Our starting design is an antibody Fv, modelled with its heavy and light chain loops against the helices and loops of our target, endoribonuclease L-PSP from Dikarya.

Here is the target: MARPSYHVYPGYAAGLSEGFNYSQSVRVGDRIEASGQGGWDRETGKIPEDALEEINQAFSNLDVALKDAGGNGLSQVYRLNLYITDMATLLEPAGEAMRKWFPNHRPLLTAVGVASLALPGMRVEIEAVALDLEGDKANEG

And here is the starting design: VH: QVQLVQSGAEVKKPGASVKVSCKAFGYTFTDRDMHWVRQAPGQGLEWVGWINIKKGTPRYAQKFQGRVTMTRDTSISTAYMELSRLRSDDTAVYYCARLSKSTILSGLDYWGQGTMVTVSS VL: DIQMTQSPSSVSASVGDRVTIACQASQSIYSFLNWYQQRPGKAPQLLIYKASTLQSGVPSRFSGSGSGTDFTLTINSLQPEDFATYYCQQSLMLPSTFGGGTKLEIK

In silico complex, binder last:
């Protein structure tokens, strides 16, 4: 039975993890799960004014969170949950981002409209589940 | 012990530039980012900017954008703030202050002694 | 940008008094608020971080409370060395904004 390992990538998100007492990702055997990632700059916490840039930054942060847990990033994601504050304006940019970040497979997607997100200016937050069979090879020693 | 030592007081004329240095002691300089904060006589604290010491990447308050440059020299553990096109309302004490952790979400646990910059005609 | 409003701008009190200083953020900063003390002619010193955690070496007569938008700094049993100006600062995001300050004068 695999025990969870919890991970926190450095920078702005590490401060959030400390302040709210949570982790950015967890690994359980071959499965890696990421806490919701917003479009914050990884050093400054700034949210881009452009909605597509915010969505792209959120996916970039998600990729970092998954790799921090020993995975290979977004290529291993099989399920996404998107939480967005304005479905009418954000769904099309989200679809564009899905094509950009998942060129080689089509993960499950649930997109849900929400009234607000945790940080000022956030319009998108993305959580994911990934499967990393390659991690066991890296630990052979 | 951790200490930040700043360069000495400067008197400048309007239109000139000033470069303030901040030398770090007692810790690994690249492990902590740094803020620059100023205080005009009799006034409160005003954030000027921040610099990632390891990468050298700065961010500035809007009002200083285009007039301020923040740099560092990791070989001598020294941060710099240069302010150009000085005006009389730039007269202030300028402080460097380090973040207590490697993220901006932490407090400023050590401050330099301050550098008085006086801009007068 | 997140605006920080401090009140009062000044307060007079006697040694032994209890003093409270308020700080309000223009939007929620959760608990990402720091307090600084600045004695005349000196650099600021960190007193409290994460709204309520005392910095090492800070006397226990200092305490911080609050979350969200409303925060307080309390000094119990005021001492002569507490004559200073106090600043709050939000650390949730850049630009890292400070309150306008509260000058504490000892009668």
């Amino acid at each position: 039975m695999a025990r969870p390992s919890y991970h926190v990538y450095p920078g702005y998100a590490a401060g959030l993890s400390e302040g709210f007492n949570y982790s950015q990702s967890v690994r359980v055997g071959d499965r890696i799960e990421a806490s919701g990632q917003g479009g914050w700059d990884r050093e400054t916490g700034k949210i881009p004014e452009d909605a597509l840039e915010e969505i792209n930054q959120a996916f970039s942060n998600l990729d970092v969170a998954l790799k921090d847990a020993g995975g290979n990033g977004l290529s291993q994601v099989y399920r996404l949950n998107l939480y967005i504050t304005d479905m009418a304006t954000l769904l099309e940019p989200a679809g564009e981002a899905m094509r950009k970040w998942f060129p080689n497979h089509r993960p499950l997607l649930t997109a849900v409209g929400v009234a607000s997100l945790a940080l000022p200016g956030m319009r998108v937050e993305i959580e994911a589940v990934a499967l990393d069979l390659e991690g066991d090879k890296a630990n052979e020693g | 012990q951790v200490q930040l030592v700043q360069s000495g007081a400067e008197v400048k004329k309007p239109g000139a530039s000033v470069k303030v240095s901040c030398k770090a002691f007692g810790y690994t300089f690249t492990d902590r980012d740094m803020h620059w904060v100023r205080q005009a006589p009799g006034q409160g604290l005003e954030w000027v900017g921040w610099i990632n010491i390891k990468k050298g990447t700065p961010r500035y308050a809007q009002k200083f954008q285009g007039r301020v440059t923040m740099t560092r020299d990791t070989s001598i553990s020294t941060a710099y703030m240069e302010l150009s096109r000085l005006r009389s309302d730039d007269t202030a004490v300028y402080y460097c202050a380090r973040l207590s952790k490697s993220t901006i979400l932490s407090g400023l646990d050590y401050w330099g002694q301050g550098t008085m910059v006086t801009v007068s005609s | 940008d997140i605006q920080m409003t401090q009140s009062p701008s000044s307060v007079s009190a006697s040694v032994g008094d209890r003093v409270t200083i308020a700080c309000q953020a223009s939007q929620s900063i959760y608990s990402f608020l720091n307090w600084y003390q600045q004695r005349p002619g000196k650099a600021p010193q960190l007193l409290i971080y994460k709204a309520s955690t005392l910095q090492s070496g800070v006397p226990s007569r200092f305490s911080g409370s609050g979350s969200g938008t409303d925060f307080t700094l309390t000094i119990n049993s005021l001492q002569p060395e507490d004559f200073a100006t106090y600043y709050c600062q939000q650390s949730l995001m850049l630009p890292s904004t400070f309150g306008g300050g509260t000058k504490l004068e000892i009668k």

The structures and binding effects are predictions rather than measurements, and may be mistaken. H: and L: mark the binder's heavy and light chains, each numbered sequentially, while target residues have no prefix.

The second heavy chain loop, CDR-H2, faces Asp41, Glu43 and Thr44, and CDR-H3 lies along the stretch from Gly11 to Glu18. The light chain reaches Tyr12, Gly19, Phe20 and Thr44, along with the loop from Ala118 to Pro120. Each round makes replacements in the best design so far, our working design.

## Round 1

We begin with H:Ile53Val/H:Ser102Gly, in CDR-H2 and CDR-H3, where neither original residue has a lasting target contact. The predicted verdict is neutral for binding, so we keep the starting design. The smaller residues make no lasting contact either, which probably explains the indifference.

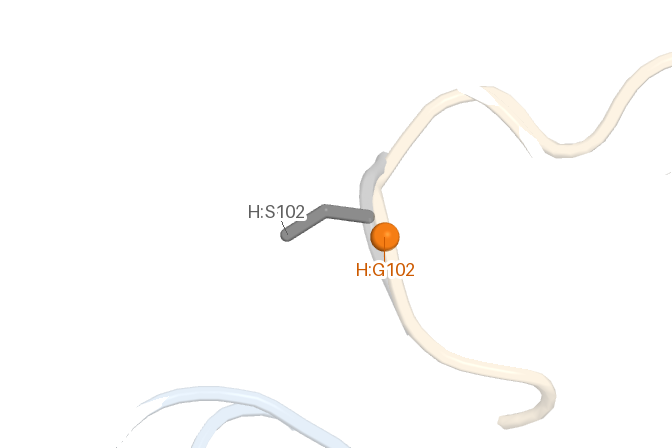
H:Ser102Gly has no target residue near enough to draw; close-ups show old side chains in gray, new ones in orange and target residues in blue. Throughout, dashed lines are the polar contacts of just the one model drawn; only those that persist from model to model count as bonds in the text.

## Round 2

Next is H:Thr103Val/H:Leu105Phe, in CDR-H3. The threonine hydrogen bonds to the Gly11 backbone and rests on Gly15, while the leucine lies against Tyr12, Gly15 and Leu16. With this pair, the binder is predicted to grip the target worse.

Valine, lacking a hydroxyl, loses the threonine's contacts, and phenylalanine keeps only Tyr12. Either loss could be responsible.

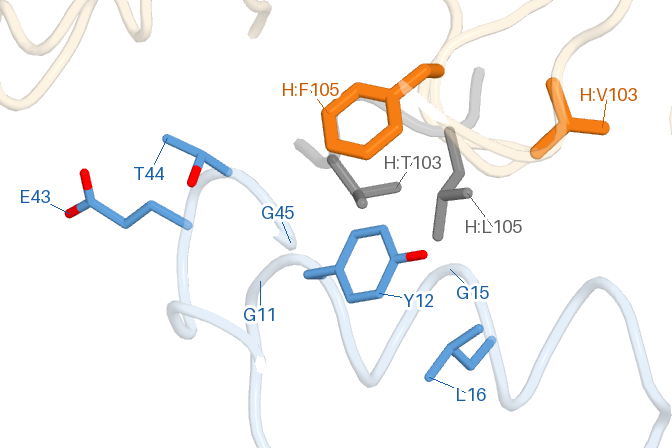
H:Thr103Val/H:Leu105Phe is shown with Gly11, Tyr12, Gly15 and Leu16.

## Round 3

Now take H:Thr103Pro/L:Leu92Lys. The threonine meets Gly11 and Gly15. The leucine, in CDR-L3, touches Leu119 and Pro120, and its backbone hydrogen bonds to Tyr12. As a variant of the working design, this is a far weaker predicted binder.

No reliable placement emerges, so we can only infer why. Proline lacks threonine's hydrogen bond donors, and lysine brings charge to a nonpolar patch.

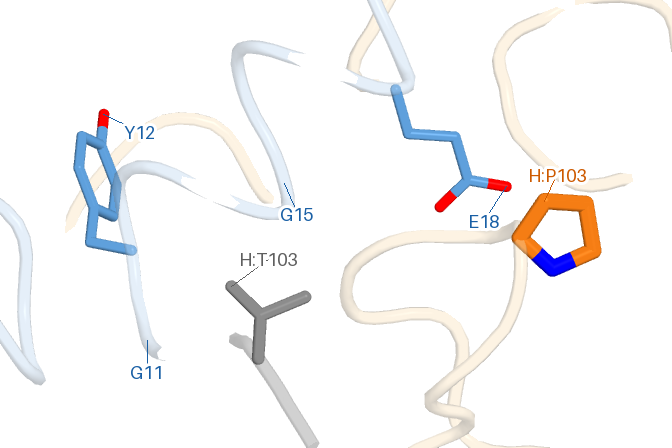
H:Thr103Pro is overlaid on the working design's pose, near Gly11, Tyr12, Gly15 and Glu18.

## Round 4

In CDR-H2 we assess H:Lys55Arg/H:Pro58Ala. The lysine forms a salt bridge with Glu43, and the proline has no regular partner on the target. The variant is predicted to perform like the working design, which stays unchanged. Arginine keeps the bridge and alanine adds no contact, suggesting that either positive side chain serves.

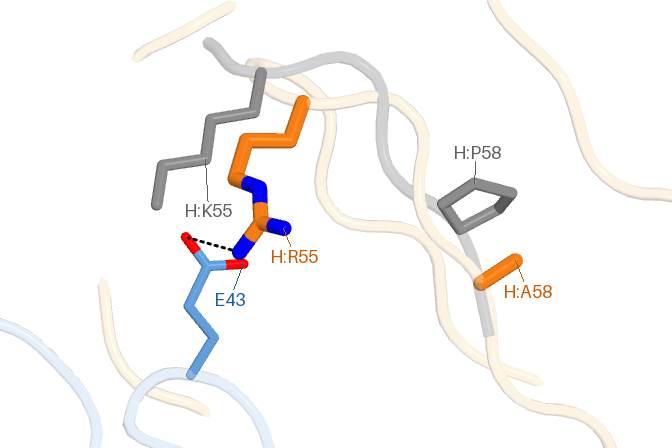
H:Lys55Arg/H:Pro58Ala appears with Glu43.

## Round 5

Consider L:Tyr30Ser/L:Leu92Phe. The CDR-L1 tyrosine lies against Phe20 and Ala118 and hydrogen bonds to the Ala118 backbone. The leucine meets Tyr12, Leu119 and Pro120. The computed verdict is strongly destabilizing for binding.

How this variant sits is uncertain. Serine may be too short to stand in for tyrosine, and phenylalanine may crowd the leucine's space.

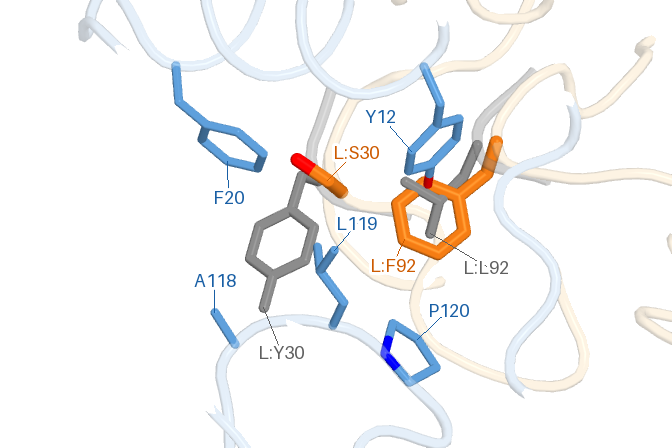
L:Tyr30Ser/L:Leu92Phe is drawn with Tyr12, Phe20, Ala118, Leu119 and Pro120.

## Round 6

Within CDR-L3 we have L:Leu92Met/L:Leu94Arg. The first leucine contacts Tyr12, Leu119 and Pro120, and the second rests on Thr44. With these replacements, the modelled grip is much worse.

There is no dependable structure to inspect. Flexible methionine may fit less snugly than leucine, or arginine's charge may be costly to bury beside Thr44.

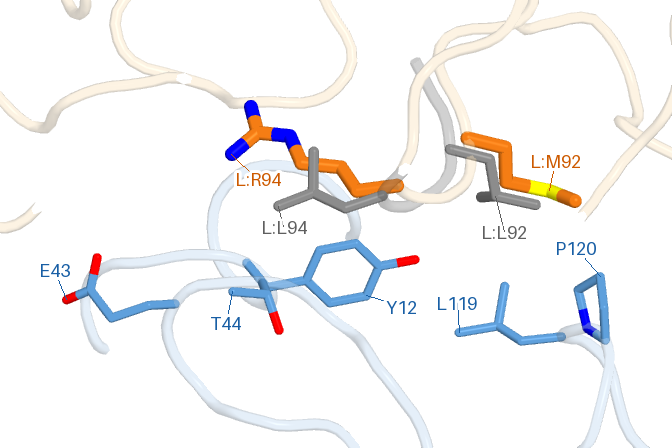
L:Leu92Met/L:Leu94Arg is shown with Tyr12, Glu43, Thr44, Leu119 and Pro120.

## Round 7

We turn to H:Arg59Pro/L:Gln27Leu. The CDR-H2 arginine makes a salt bridge with Asp41 and touches Thr44, while the CDR-L1 glutamine sits against Pro120. This variant is a stronger predicted binder and becomes the working design.

Proline gives up the arginine's contacts, but H:Thr57 gains a hydrogen bond to Glu43, and leucine stays on Pro120. Proline may favor a useful loop shape, or nonpolar leucine may better suit the Pro120 ring. We cannot separate the two.

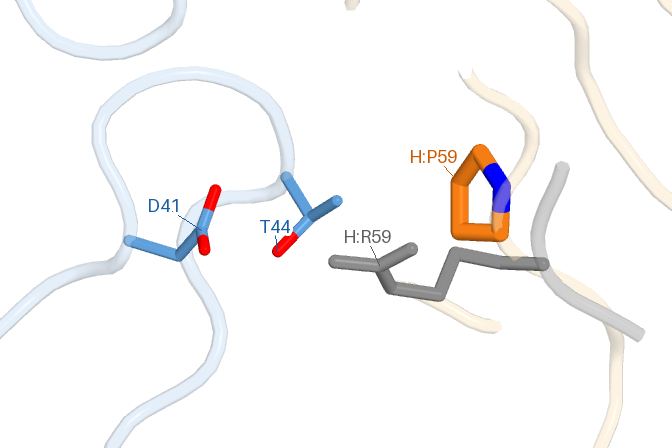
H:Arg59Pro appears beside Asp41 and Thr44.

## Round 8

Now we assess H:Leu105Asn/L:Phe32Leu. In this working design, H:Leu105 touches Tyr12 and Gly15, and L:Phe32, in CDR-L1, covers Leu16, Gly19 and Phe20. The variant is predicted to underperform by a wide margin.

It cannot be placed with confidence. Both original residues meet a largely nonpolar helix face, which polar asparagine and a smaller leucine probably cover less well.

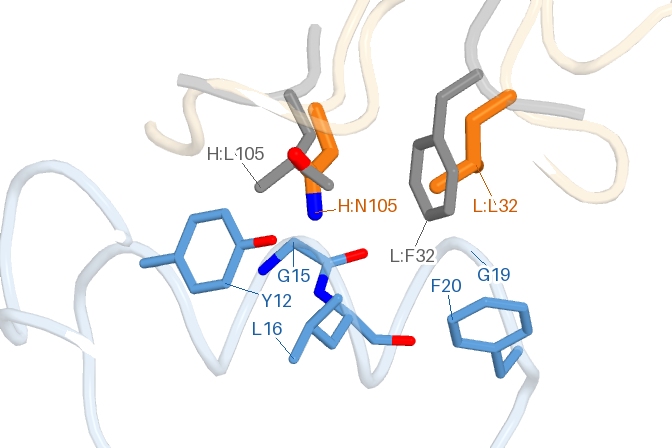
H:Leu105Asn/L:Phe32Leu is drawn with Tyr12, Gly15, Leu16, Gly19 and Phe20.

## Round 9

Here the pair is H:Ile104Val/L:Tyr30Phe. The CDR-H3 isoleucine touches Tyr12 and Thr44, and the tyrosine lies on Phe20 and Ala118, hydrogen bonding to the latter. The predicted verdict is destabilizing for binding.

Both new residues keep the same packing partners, but phenylalanine has no hydroxyl, and the missing bond to Ala118 is a plausible cause. Contacts also shift at Glu43, which gains packing from H:Lys55 but loses H:Trp50 and the hydrogen bond from H:Thr57.

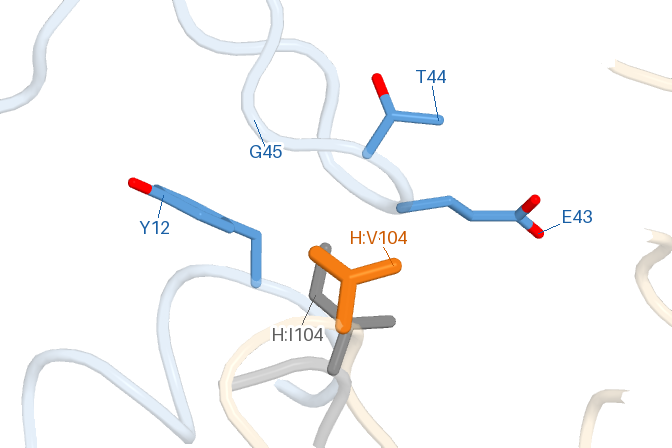
H:Ile104Val is shown with Tyr12, Glu43, Thr44 and Gly45.

## Round 10

Take L:Phe32Leu/L:Leu92Tyr. The phenylalanine covers Leu16, Gly19 and Phe20, while L:Leu92 now touches Leu119 and bonds to Tyr12. With this pair, the binder is expected to grip far worse.

The binding geometry is unresolved. Removing one ring may uncover the helix, and adding another may crowd Leu119.

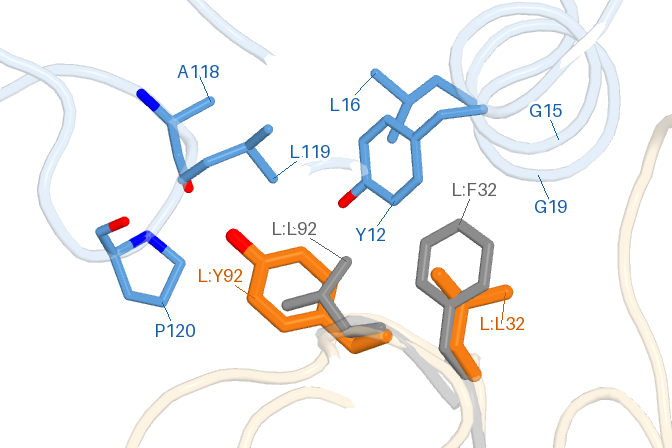
L:Phe32Leu/L:Leu92Tyr is overlaid on the working design's pose, near Tyr12, Leu16, Gly19 and Leu119.

## Round 11

Next comes H:Trp50Leu/H:Leu105Gly. The CDR-H2 tryptophan leans on Glu43 and Thr44, and the leucine on Tyr12 and Gly15. As a variant of the working design, this is computed to be a much weaker binder.

We get no trustworthy view of its contacts, but both replacements remove bulk and could leave gaps at the interface.

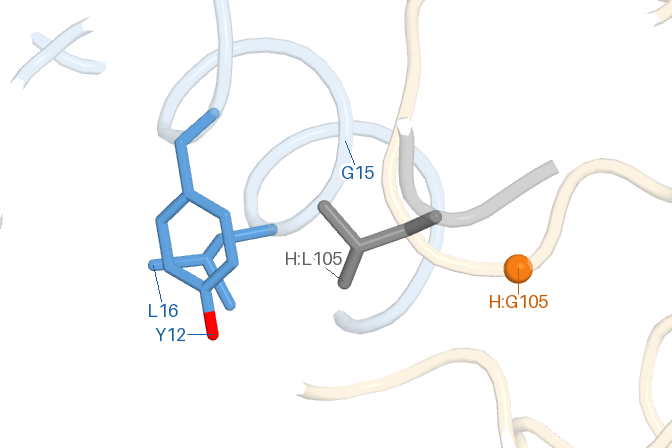
H:Leu105Gly is overlaid on the working design's pose, beside Tyr12, Gly15 and Leu16.

## Round 12

We assess L:Lys50His/L:Leu92His. In the working design, the CDR-L2 lysine forms a salt bridge with Glu18, and the leucine meets Tyr12 and Leu119. Predicted binding falls far short of the working design's.

No convincing arrangement is found. Histidine, mostly uncharged, is probably a poorer partner for Glu18, and its polar ring may not suit Leu119.

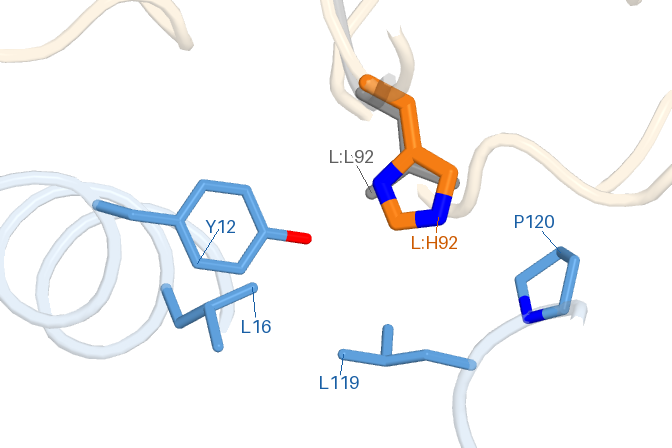
L:Leu92His appears with Tyr12, Leu16, Leu119 and Pro120.

## Round 13

Consider H:Trp50Thr/L:Tyr30Ile. The tryptophan contacts Glu43 and Thr44, and the tyrosine contacts Phe20 and Ala118. The modelled verdict is strongly destabilizing for binding.

Threonine makes no lasting contact, isoleucine keeps Phe20 but loses Ala118 and its hydrogen bond, and L:Phe32 slips off Phe20. The shorter side chains seem to lack the reach of the aromatics.

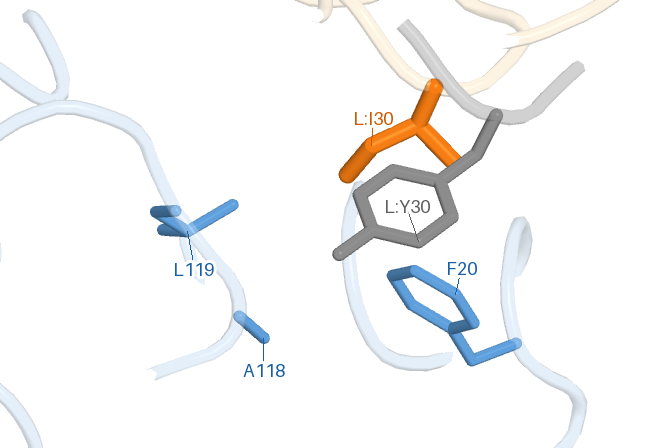
L:Tyr30Ile is drawn with Phe20, Ala118 and Leu119.

## Round 14

Now we have H:Ser102Pro/L:Lys50Arg. The serine has no regular target contact, and the lysine pairs with Glu18. With these replacements, the binder is predicted to grip better, and we carry both forward.

Arginine keeps the salt bridge and also lies against Glu18, while proline just grazes Gly11. The H:Thr57 bond to Glu43 disappears. The gain could come from arginine's broader contact, a stiffer CDR-H3, or both.

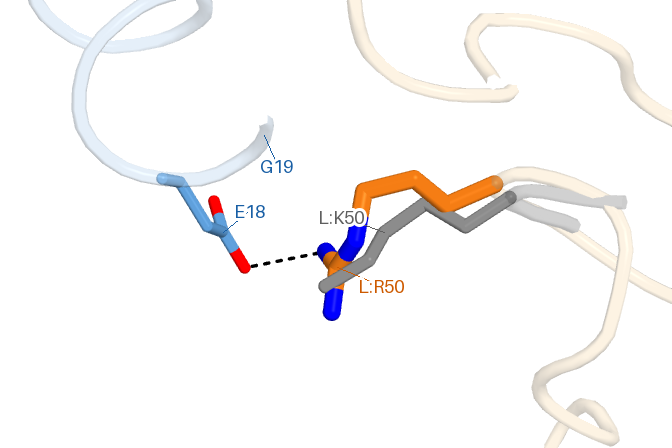
L:Lys50Arg is shown beside Glu18 and Gly19.

## Round 15

In CDR-H3 we try H:Ile104Thr/H:Leu108Met. The isoleucine rests on Tyr12 and Thr44, and the leucine has no lasting target contact. This variant is a stronger predicted binder and takes over as the working design.

Threonine only brushes Tyr12, Glu43 and Thr44, and methionine gains no steady partner. The contacts do not explain this improvement.

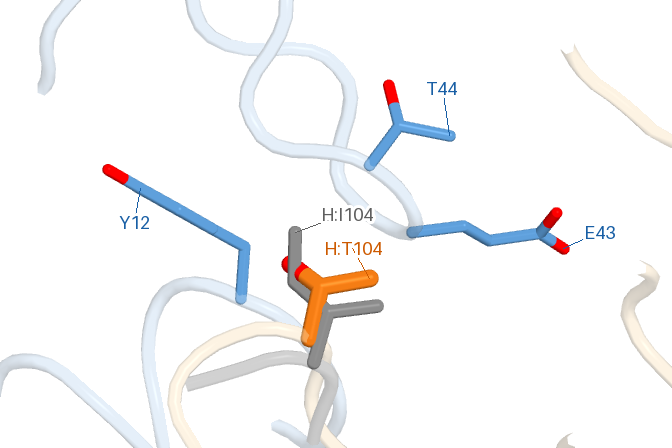
H:Ile104Thr appears with Tyr12, Glu43 and Thr44.

## Round 16

We assess H:Thr103Tyr/L:Leu92Ile. The threonine bonds to Gly11 and touches Gly15, while the leucine meets Tyr12, Leu119 and, once again, Pro120. The variant is predicted to underperform the working design.

Tyrosine spreads over Gly11, Ala14 and Gly15, trading the hydrogen bond to Gly11 for one to Glu18. Isoleucine keeps Tyr12 and Leu119 but loses Pro120. Packing is also lost between H:Lys101 and Glu18, and between L:Phe32 and Leu16. These losses apparently outweigh the new contacts.

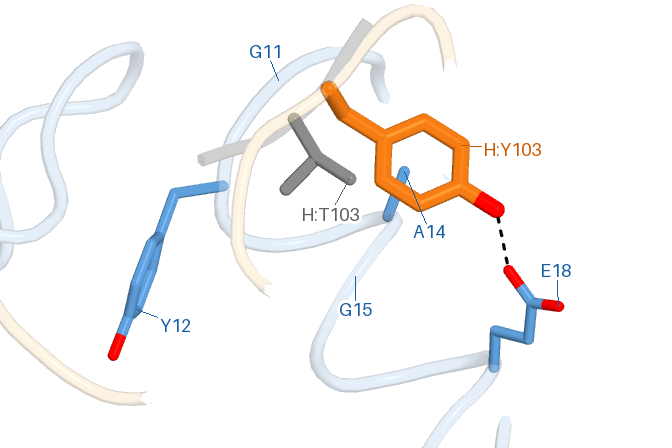
H:Thr103Tyr is drawn with Gly11, Tyr12, Ala14, Gly15 and Glu18.

## What this target wants

The best design is the one from round 15, predicted to bind far better than the start. It carries H:Arg59Pro/L:Gln27Leu, H:Ser102Pro/L:Lys50Arg and H:Ile104Thr/H:Leu108Met.

Here is its sequence: VH: QVQLVQSGAEVKKPGASVKVSCKAFGYTFTDRDMHWVRQAPGQGLEWVGWINIKKGTPPYAQKFQGRVTMTRDTSISTAYMELSRLRSDDTAVYYCARLSKPTTLSGMDYWGQGTMVTVSS VL: DIQMTQSPSSVSASVGDRVTIACQASLSIYSFLNWYQQRPGKAPQLLIYRASTLQSGVPSRFSGSGSGTDFTLTINSLQPEDFATYYCQQSLMLPSTFGGGTKLEIK

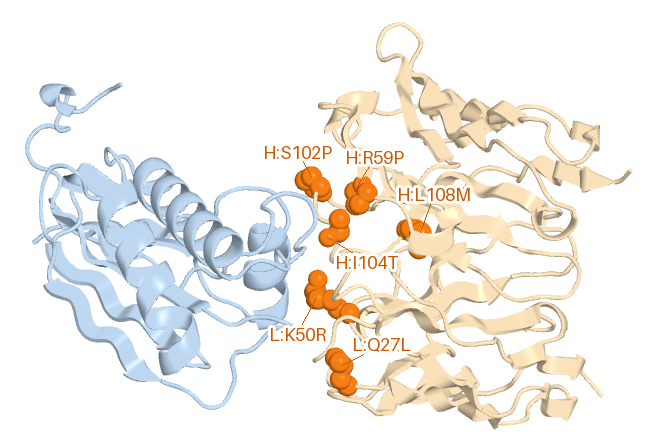
The whole complex shows the target in pale blue and the binder in pale orange, with side chains that differ from the start as orange spheres.

Every replacement comes in a pair, so lessons about single positions are inferences. The predictions favor nonpolar cover for the target's helix face, from H:Leu105 and L:Phe32, and for its Leu119 and Pro120, from L:Leu92, L:Met93 and L:Leu27. Thr44 is covered by H:Trp50, H:Pro59 and L:Leu94.

They also favor hydroxyl side chains that reach the target's backbone, with H:Thr103 at Gly11 and aromatic L:Tyr30 at Ala118. Positive partners suit the glutamates: H:Lys101 and L:Arg50 at Glu18, and lysine or arginine at H:55 for Glu43, which also bonds to H:Asn52. The salt bridge to Asp41 appears dispensable.

The predictions argue against shrinking the interface aromatics, removing those hydroxyls, or putting charge into the nonpolar patches. They particularly favor keeping leucine at H:105 and L:92, since every variant that replaces either is computed to bind worse.